The target was the bleomycin resistance protein from Alphaproteobacteria.

Target sequence: MSHSSAATPQTSASDEPGADRLGPAVRGSSFGAAVPILRIFSVEKAKEFYLGFLGFTLDWEHRFGDNFPLYAQVSRSGLTLHLSEHHGDASPGSTVLVTIQGVDALHRELIDKNYAYSKPGICEDQSWGRELEVPDPFGNRIRFCEPKE

Starting minibinder sequence: MRRLSPETYRQINRELYAAYEAAWRALERQGLSLNWRRNGLTGSEIIAAALRRAEDRIYRRYLAQ

Folding the sequences together gives this model.
């Protein structure tokens, strides 16, 4: 039994954290919200979908020069996404799950917009919540999930 | 991993745009929607699969993979 660590010190222990030793930067990184990066292949279709259909705001966009791929940030109600024409930033067909409140209101909003290429519906087959899956024009999918109470 | 030049990235993206447009045009000719299934696949899945195949094919020409 080579893992008999019974020789472990037993009497020190409970009280010793100095503030310096346990400072926030040393003790743990603090993560913010994830920002999914989604691959796009047409700026026009991306803006039609994310700004027009999903109601996101375009926060900024960037190109390193003329004819370079676009990189953009869009946001709505605390959700931030990056949209990239850059090949190495994401693969087509990514899926992002987003927790929301008010999935029925979002569903009604999206149906009322009459987007030509998608009529998304709410799925309740899974046990963790009610899910509105919305595919974008590039094969990505955003699953807006309202958790069960 | 070697970084590709900006000019090479532009050429790759041009070829990917062409593949995207072809996949999208085929979807439109078939009357498929992004989330409506036909024969087990959605339009979204069809486009994603076409783009993944095109990306693999195109990058093999530009990278040692």

Every structure and binding outcome described here was computed, not measured.

## Variant 1

The first variant combined p.Leu34Phe and p.Ala48Leu. In the binder's loop, Leu34 lay against target Tyr117, Pro135 and Pro137 and shared a backbone hydrogen bond with that tyrosine; Ala48, in helix 2, touched target Gly139. The result was a loss of predicted affinity, so the starting design remained the current lead. The variant could not be placed reliably on the target. Either larger side chain may have overcrowded a close fit.

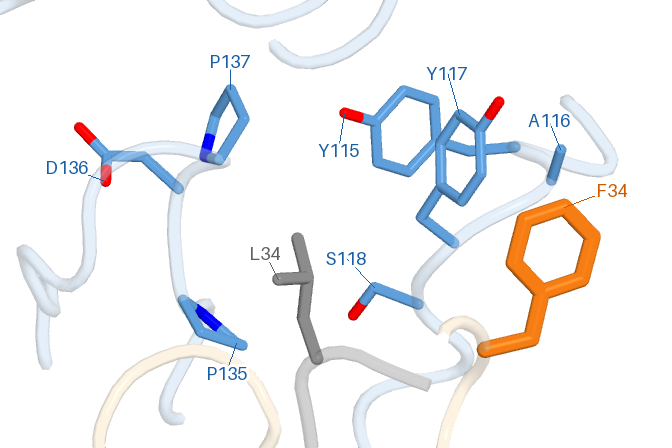
The p.Leu34Phe mutation, overlaid on the earlier pose, with the old side chain gray, the new one orange and target residues, including Tyr117, Pro135 and Pro137, blue. These views use one predicted model apiece and draw its polar contacts as dashes; the description keeps to bonds found in a majority of the models.

## Variant 2

Next came p.Tyr20Gln and p.Asn35Thr. Binder Tyr20, in helix 1, touched target Phe41, Lys45 and Phe138 and hydrogen-bonded to the Pro137 backbone. Loop residue Asn35 met target Ser118 and Pro135 and bonded to the Lys119 backbone. Modelling indicated impaired binding. Gln20 kept its hydrogen bond but lost target Phe41 and Lys45, while Thr35 retained only Pro135. The smaller side chains probably buried less surface.

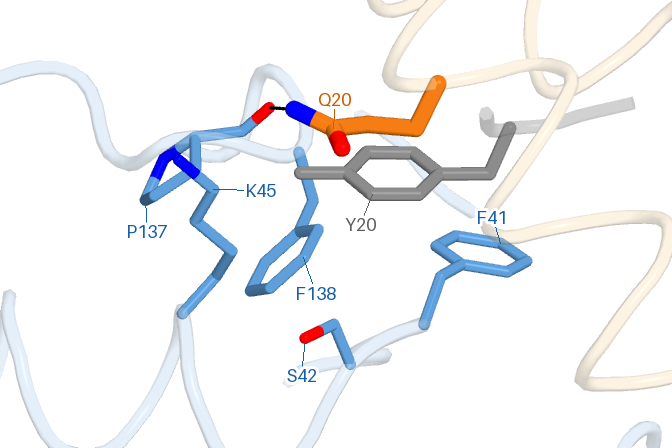
The p.Tyr20Gln mutation beside target Phe41, Lys45, Pro137 and Phe138.

## Variant 3

Here p.Tyr20Ile replaced the same ring, and p.Leu51Ile altered a helix 2 residue touching target Phe41 and Pro92. Together they pushed predicted binding downward. Ile51 added target Phe138, but Ile20 lost target Lys45 and the backbone hydrogen bond. A short, branched side chain may have been a poor substitute for a broad ring, despite being hydrophobic.

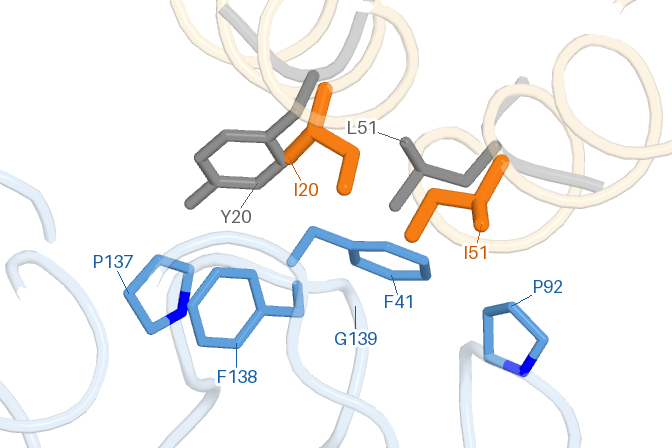
Mutations p.Tyr20Ile and p.Leu51Ile near target Phe41, Pro92 and Phe138, with the old binder overlaid on the new pose.

## Variant 4

The mutation p.Leu16Trp enlarged a helix 1 residue resting on target Phe41, while p.Leu34Met changed the loop leucine beside target Tyr117. The substitutions reduced predicted affinity. No dependable binding arrangement emerged, so contacts could not explain the loss. Both variants replacing binder Leu34 had this problem, hinting that its shape mattered, although each also added bulk elsewhere.

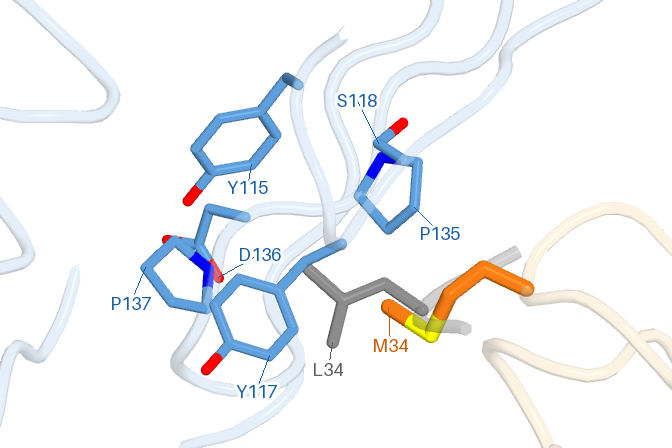
The p.Leu34Met mutation beside target Tyr117, Pro135 and Pro137.

## Variant 5

Helix 2 received p.Ser44Gln and p.Leu51Tyr. Binder Ser44 had hydrogen-bonded to the backbone of target Gly139, and Leu51 had touched target Phe41 and Pro92. The variant showed a predicted affinity loss. Gln44 reached target Pro135, Gly139 and Arg141 and bonded to the Asp136 and Asn140 backbones; Tyr51 exchanged target Pro92 for Phe138. Meanwhile, binder Tyr20 lost target Lys45, and binder Ile47 lost target Phe138. The new contacts may have come at the expense of the surrounding fit.

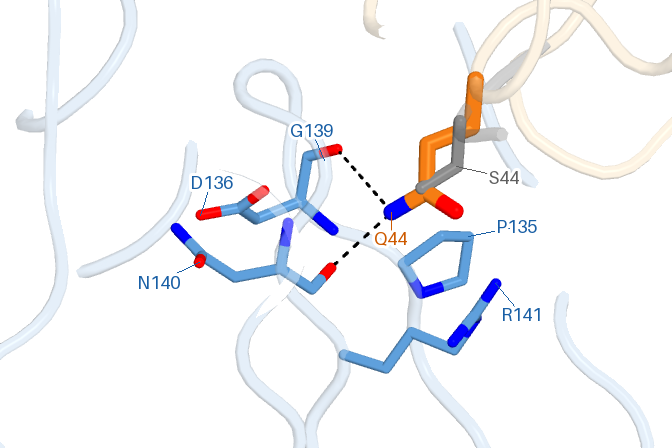
The p.Ser44Gln mutation among target Pro135, Asp136, Gly139, Asn140 and Arg141.

## Variant 6

In helix 1, p.Arg10His changed a residue touching target Asn67, and p.Trp24Phe changed one touching target Lys45, Tyr117 and Pro137. Modelled binding was essentially unaltered, and the current lead stayed. Both replacements kept those partners, suggesting that a smaller aromatic ring could do the work of tryptophan here.

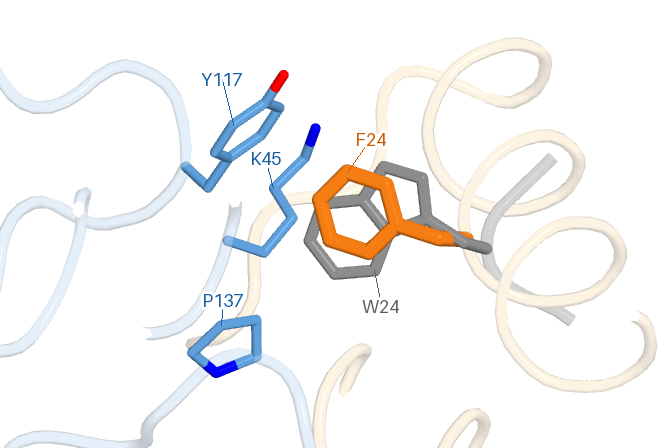
The p.Trp24Phe mutation beside target Lys45, Tyr117 and Pro137.

## Variant 7

The adjacent mutations p.Ile47Trp and p.Ala48Phe lay where helix 2 met target Phe138 and Gly139, respectively. They pushed predicted binding sharply downward, and the binder's placement became uncertain. Glycine lets a partner approach its backbone closely, so there may have been little room for two large rings.

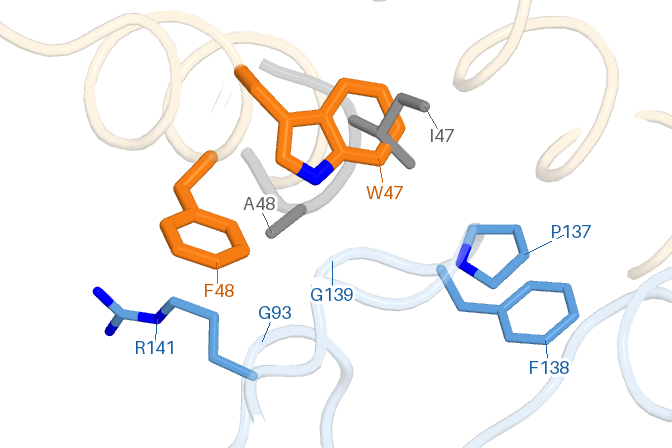
Mutations p.Ile47Trp and p.Ala48Phe near target Pro137, Phe138 and Gly139.

## Variant 8

This variant paired p.Asn35Val, at the loop residue bonded to the backbone of target Lys119, with p.Tyr59Phe, at a helix 2 residue that touched and hydrogen-bonded to target His87. The substitutions were about neutral for predicted affinity and were not kept. Val35 touched only target Pro135, and Phe59 stayed against target His87. Both hydrogen bonds disappeared, suggesting that neither was essential.

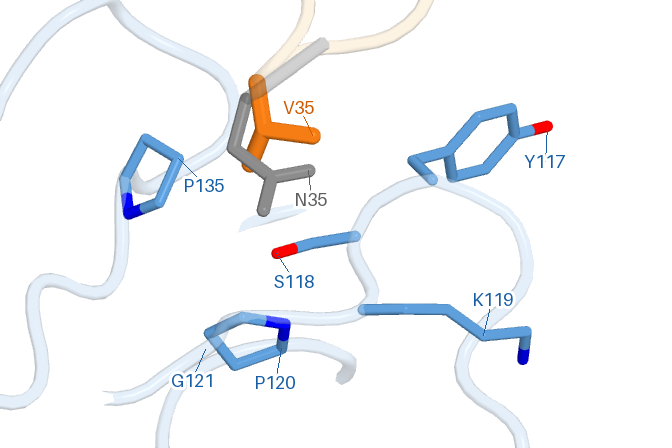
The p.Asn35Val mutation beside target Ser118, Lys119 and Pro135.

## Variant 9

Two acidic residues entered through p.Asn13Asp and p.Asn35Glu. Binder Asn13, in helix 1, had only grazed target Pro69 and Glu85; Asn35 had met target Ser118, Lys119 and Pro135. Predicted affinity was near parity with the current lead, which stayed. Asp13 remained peripheral. Glu35 hydrogen-bonded to target Ser118 and the Lys119 backbone but left Pro135. Such bonds may have gained little because they replaced bonds to water.

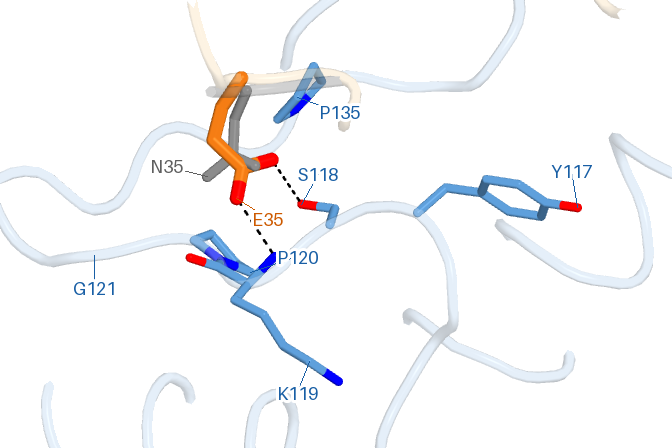
The p.Asn35Glu mutation near target Ser118, Lys119 and Pro135.

## Variant 10

The loop mutation p.Asn35Val returned with p.Ile47Phe, at the isoleucine touching target Phe138. The prediction was impaired binding. Val35 again kept only target Pro135, and Phe47 still met target Phe138. Since Val35 had been tolerated in variant 8, suspicion fell on the bulkier Phe47, although its contacts revealed no cause.

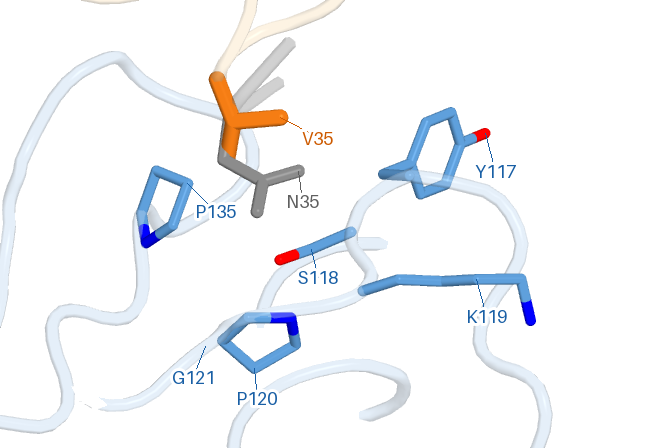
The p.Asn35Val mutation with target Tyr117, Ser118, Lys119 and Pro135.

## Variant 11

With p.Tyr20Phe, the ring beside target Phe41, Lys45 and Phe138 shed the hydroxyl that bonded to the Pro137 backbone. Alongside it, p.Ser33Thr changed a loop residue that just brushed target Tyr117. The pair pushed predicted binding sharply upward, and this variant became the current lead.

Phe20 nestled against target Phe41, Ser42, Lys45, Pro137 and Phe138, and Thr33 settled onto target Tyr117. Nearby, binder Leu34 exchanged target Pro135 for Phe49, and binder Ser44 gained a bond to the backbone of target Asp136, while helix 2 gave up some contact with target Pro92 and Phe138. A plain ring may have suited this largely nonpolar patch better, and threonine's extra methyl may have improved the loop's fit. Neither mutation was tested alone.

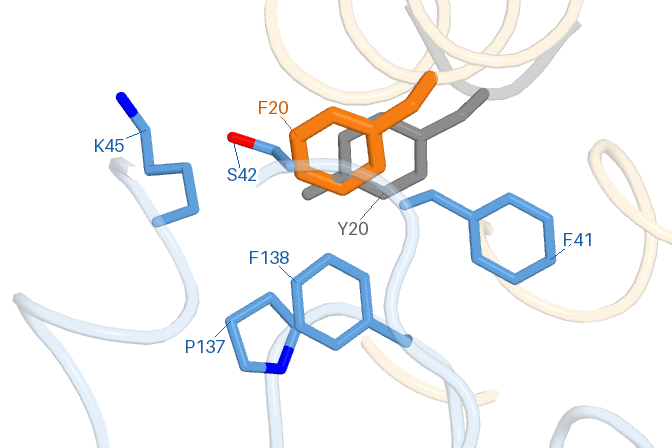
The p.Tyr20Phe mutation among target Phe41, Ser42, Lys45, Pro137 and Phe138.

## Variant 12

Helix 1 next received p.Asn13His and p.Tyr17Arg. In the current lead, Asn13 touched target Pro69 and Tyr17 touched target Ser42. The substitutions enhanced predicted affinity, and both were carried forward into a new current lead.

His13 contacted target Pro69 and Glu85, and Arg17 formed a salt bridge with that glutamate, despite lying near the positive charge of target Arg63. Binder Tyr9 also engaged target Pro69 and His86. Charge pairing and broader contact along the helix could both have contributed.

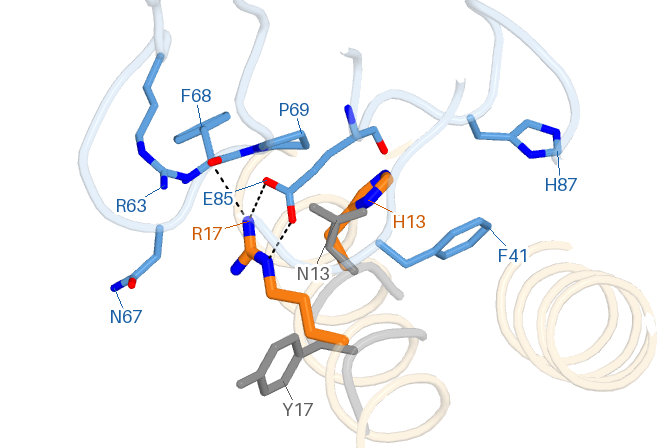
Mutations p.Asn13His and p.Tyr17Arg near target Arg63, Pro69 and Glu85.

## Variant 13

This variant combined p.Arg10Leu and p.Leu16His. Binder Arg10 now touched target Asn67 and Phe68, and Leu16 rested on target Phe41. Predicted affinity came out roughly level, and the current lead stayed. Leu10 kept only target Phe68. His16 retained target Phe41 and added His87, but binder Glu55 and Tyr59 lost contacts with that target histidine, so gains and losses may have cancelled.

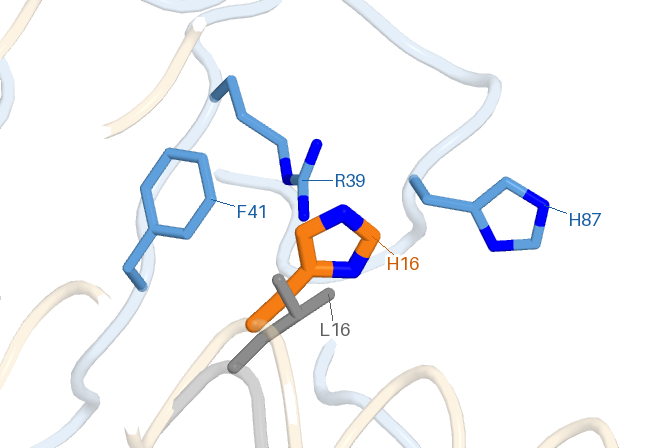
The p.Leu16His mutation beside target Arg39, Phe41 and His87.

## Variant 14

Here p.Arg10Leu, beside target Asn67 and Phe68, accompanied p.Asn39Asp, at a loop position without a consistent target partner. Modelling left binding about unaltered, and neither was adopted. Leu10 again touched target Phe68, while Asp39 remained unengaged. The arginine's charge appeared dispensable.

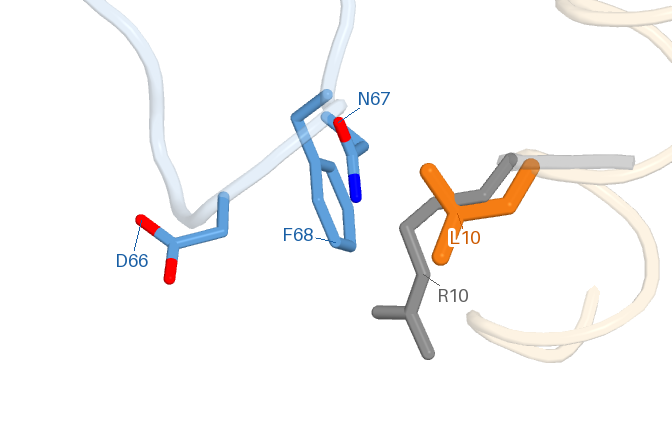
The p.Arg10Leu mutation beside target Asp66, Asn67 and Phe68.

## Variant 15

The mutation p.Leu16His, facing target Phe41, reappeared with p.Leu63Ala, at a helix 2 residue lacking any lasting target contact. They moved predicted binding essentially nowhere and were set aside. His16 again reached target His87 as binder Glu55 let go of it, and Ala63 found no partner. This supported the idea that one contact was merely being traded for another.

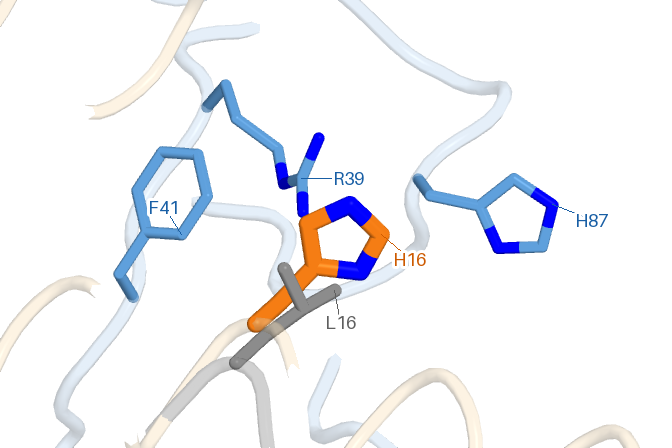
The p.Leu16His mutation with target Arg39, Phe41 and His87.

## Variant 16

Next, p.Arg10Leu, by target Asn67 and Phe68, was joined by p.Ser44Ala, which removed a hydroxyl bonded to the backbones of target Asp136 and Gly139. The substitutions were roughly neutral for predicted affinity, leaving the current lead in place. Leu10 kept target Phe68, and Ala44 touched target Pro135. Binder Leu34, Ile47 and Leu51 regained nonpolar contacts, which perhaps offset the missing hydrogen bonds.

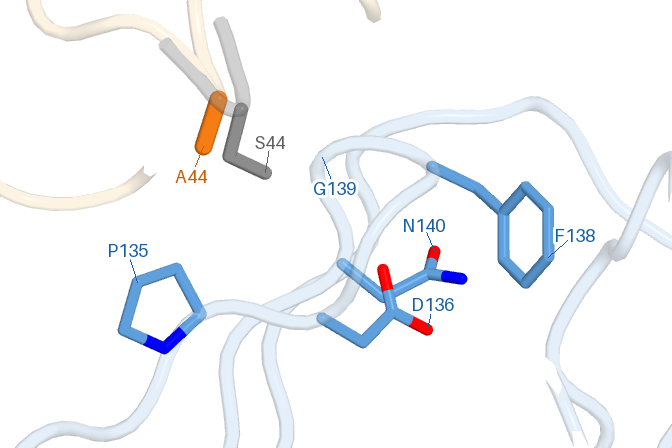
The p.Ser44Ala mutation near target Pro135, Asp136 and Gly139.

## Variant 17

The mutations p.Phe20His and p.Trp24Ile changed two helix 1 rings that together covered target Phe41, Ser42, Lys45, Tyr117, Pro137 and Phe138. The variant lost predicted affinity. His20 hydrogen-bonded to the backbone of target Pro137 but left Ser42, and Ile24 kept only target Tyr117. As in variant 2, that hydrogen bond apparently could not make up for reduced nonpolar coverage.

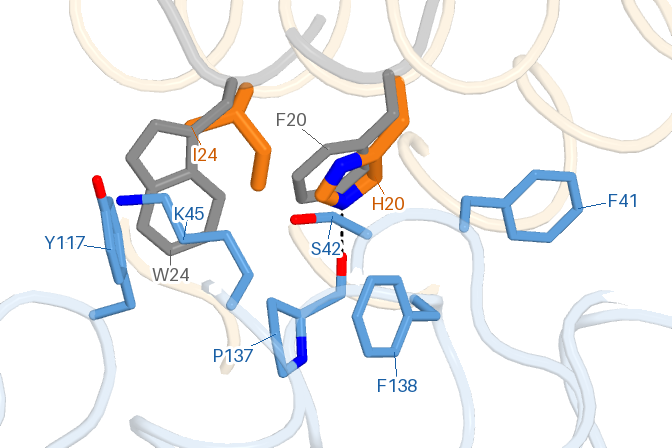
Mutations p.Phe20His and p.Trp24Ile among target Phe41, Lys45, Tyr117, Pro137 and Phe138.

## Variant 18

Two positive charges were removed by p.Arg10Gln and p.Arg17Asn. Binder Arg10 had touched target Asn67 and Phe68; Arg17 had paired with target Glu85 near Arg63. Computed binding was about unchanged, and the current lead stayed. Gln10 kept target Phe68 and bonded to the Asp66 backbone. Asn17 hydrogen-bonded to target Glu85 and the Phe41 backbone. These bonds, with relief from charge repulsion, may have balanced the lost salt bridge.

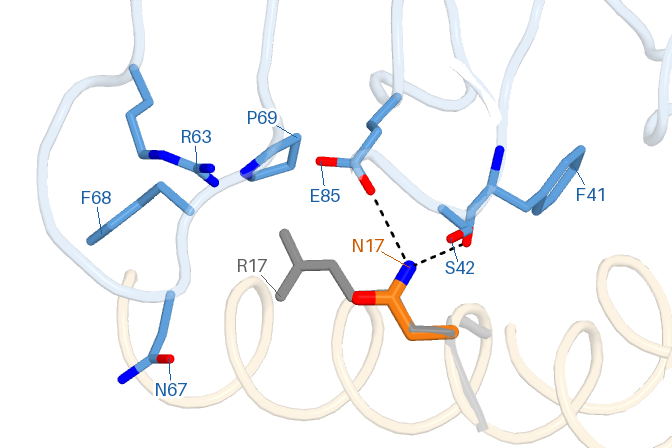
The p.Arg17Asn mutation near target Phe41, Arg63 and Glu85.

## What the predictions favored

The best design was variant 12, carrying p.Asn13His, p.Tyr17Arg, p.Tyr20Phe and p.Ser33Thr. Its predicted binding was far better than the starting design's, and its interface was modelled with confidence.

Final sequence: MRRLSPETYRQIHRELRAAFEAAWRALERQGLTLNWRRNGLTGSEIIAAALRRAEDRIYRRYLAQ

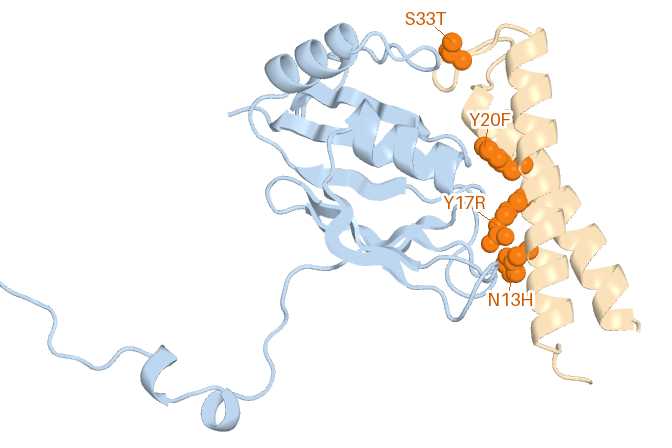
The whole final complex, with the target pale blue, the binder pale orange and side chains that differ from the start as orange spheres.

The predictions favored nonpolar aromatic rings at binder positions 20 and 24, covering the target surface around Phe41, Lys45, Pro137 and Phe138: phenylalanine at 20, and tryptophan or possibly phenylalanine at 24. In the loop, they favored Thr33 and Leu34 against target Tyr117, with the backbone hydrogen bond intact. Near target Glu85, they favored histidine at 13 alongside a polar partner at 17, either arginine or asparagine. Binder Leu16 and Leu51 against target Phe41, and Glu55 paired with target Arg39, persisted from the start. Binder positions 10, 35 and 59 tolerated some change.

Because mutations came in pairs, these preferences remained inferences. The predictions argued against smaller or more polar residues at binder position 20, against replacing Leu34, and against added bulk at 44, 47, 48 and 51, where helix 2 ran close to target Phe138 and Gly139.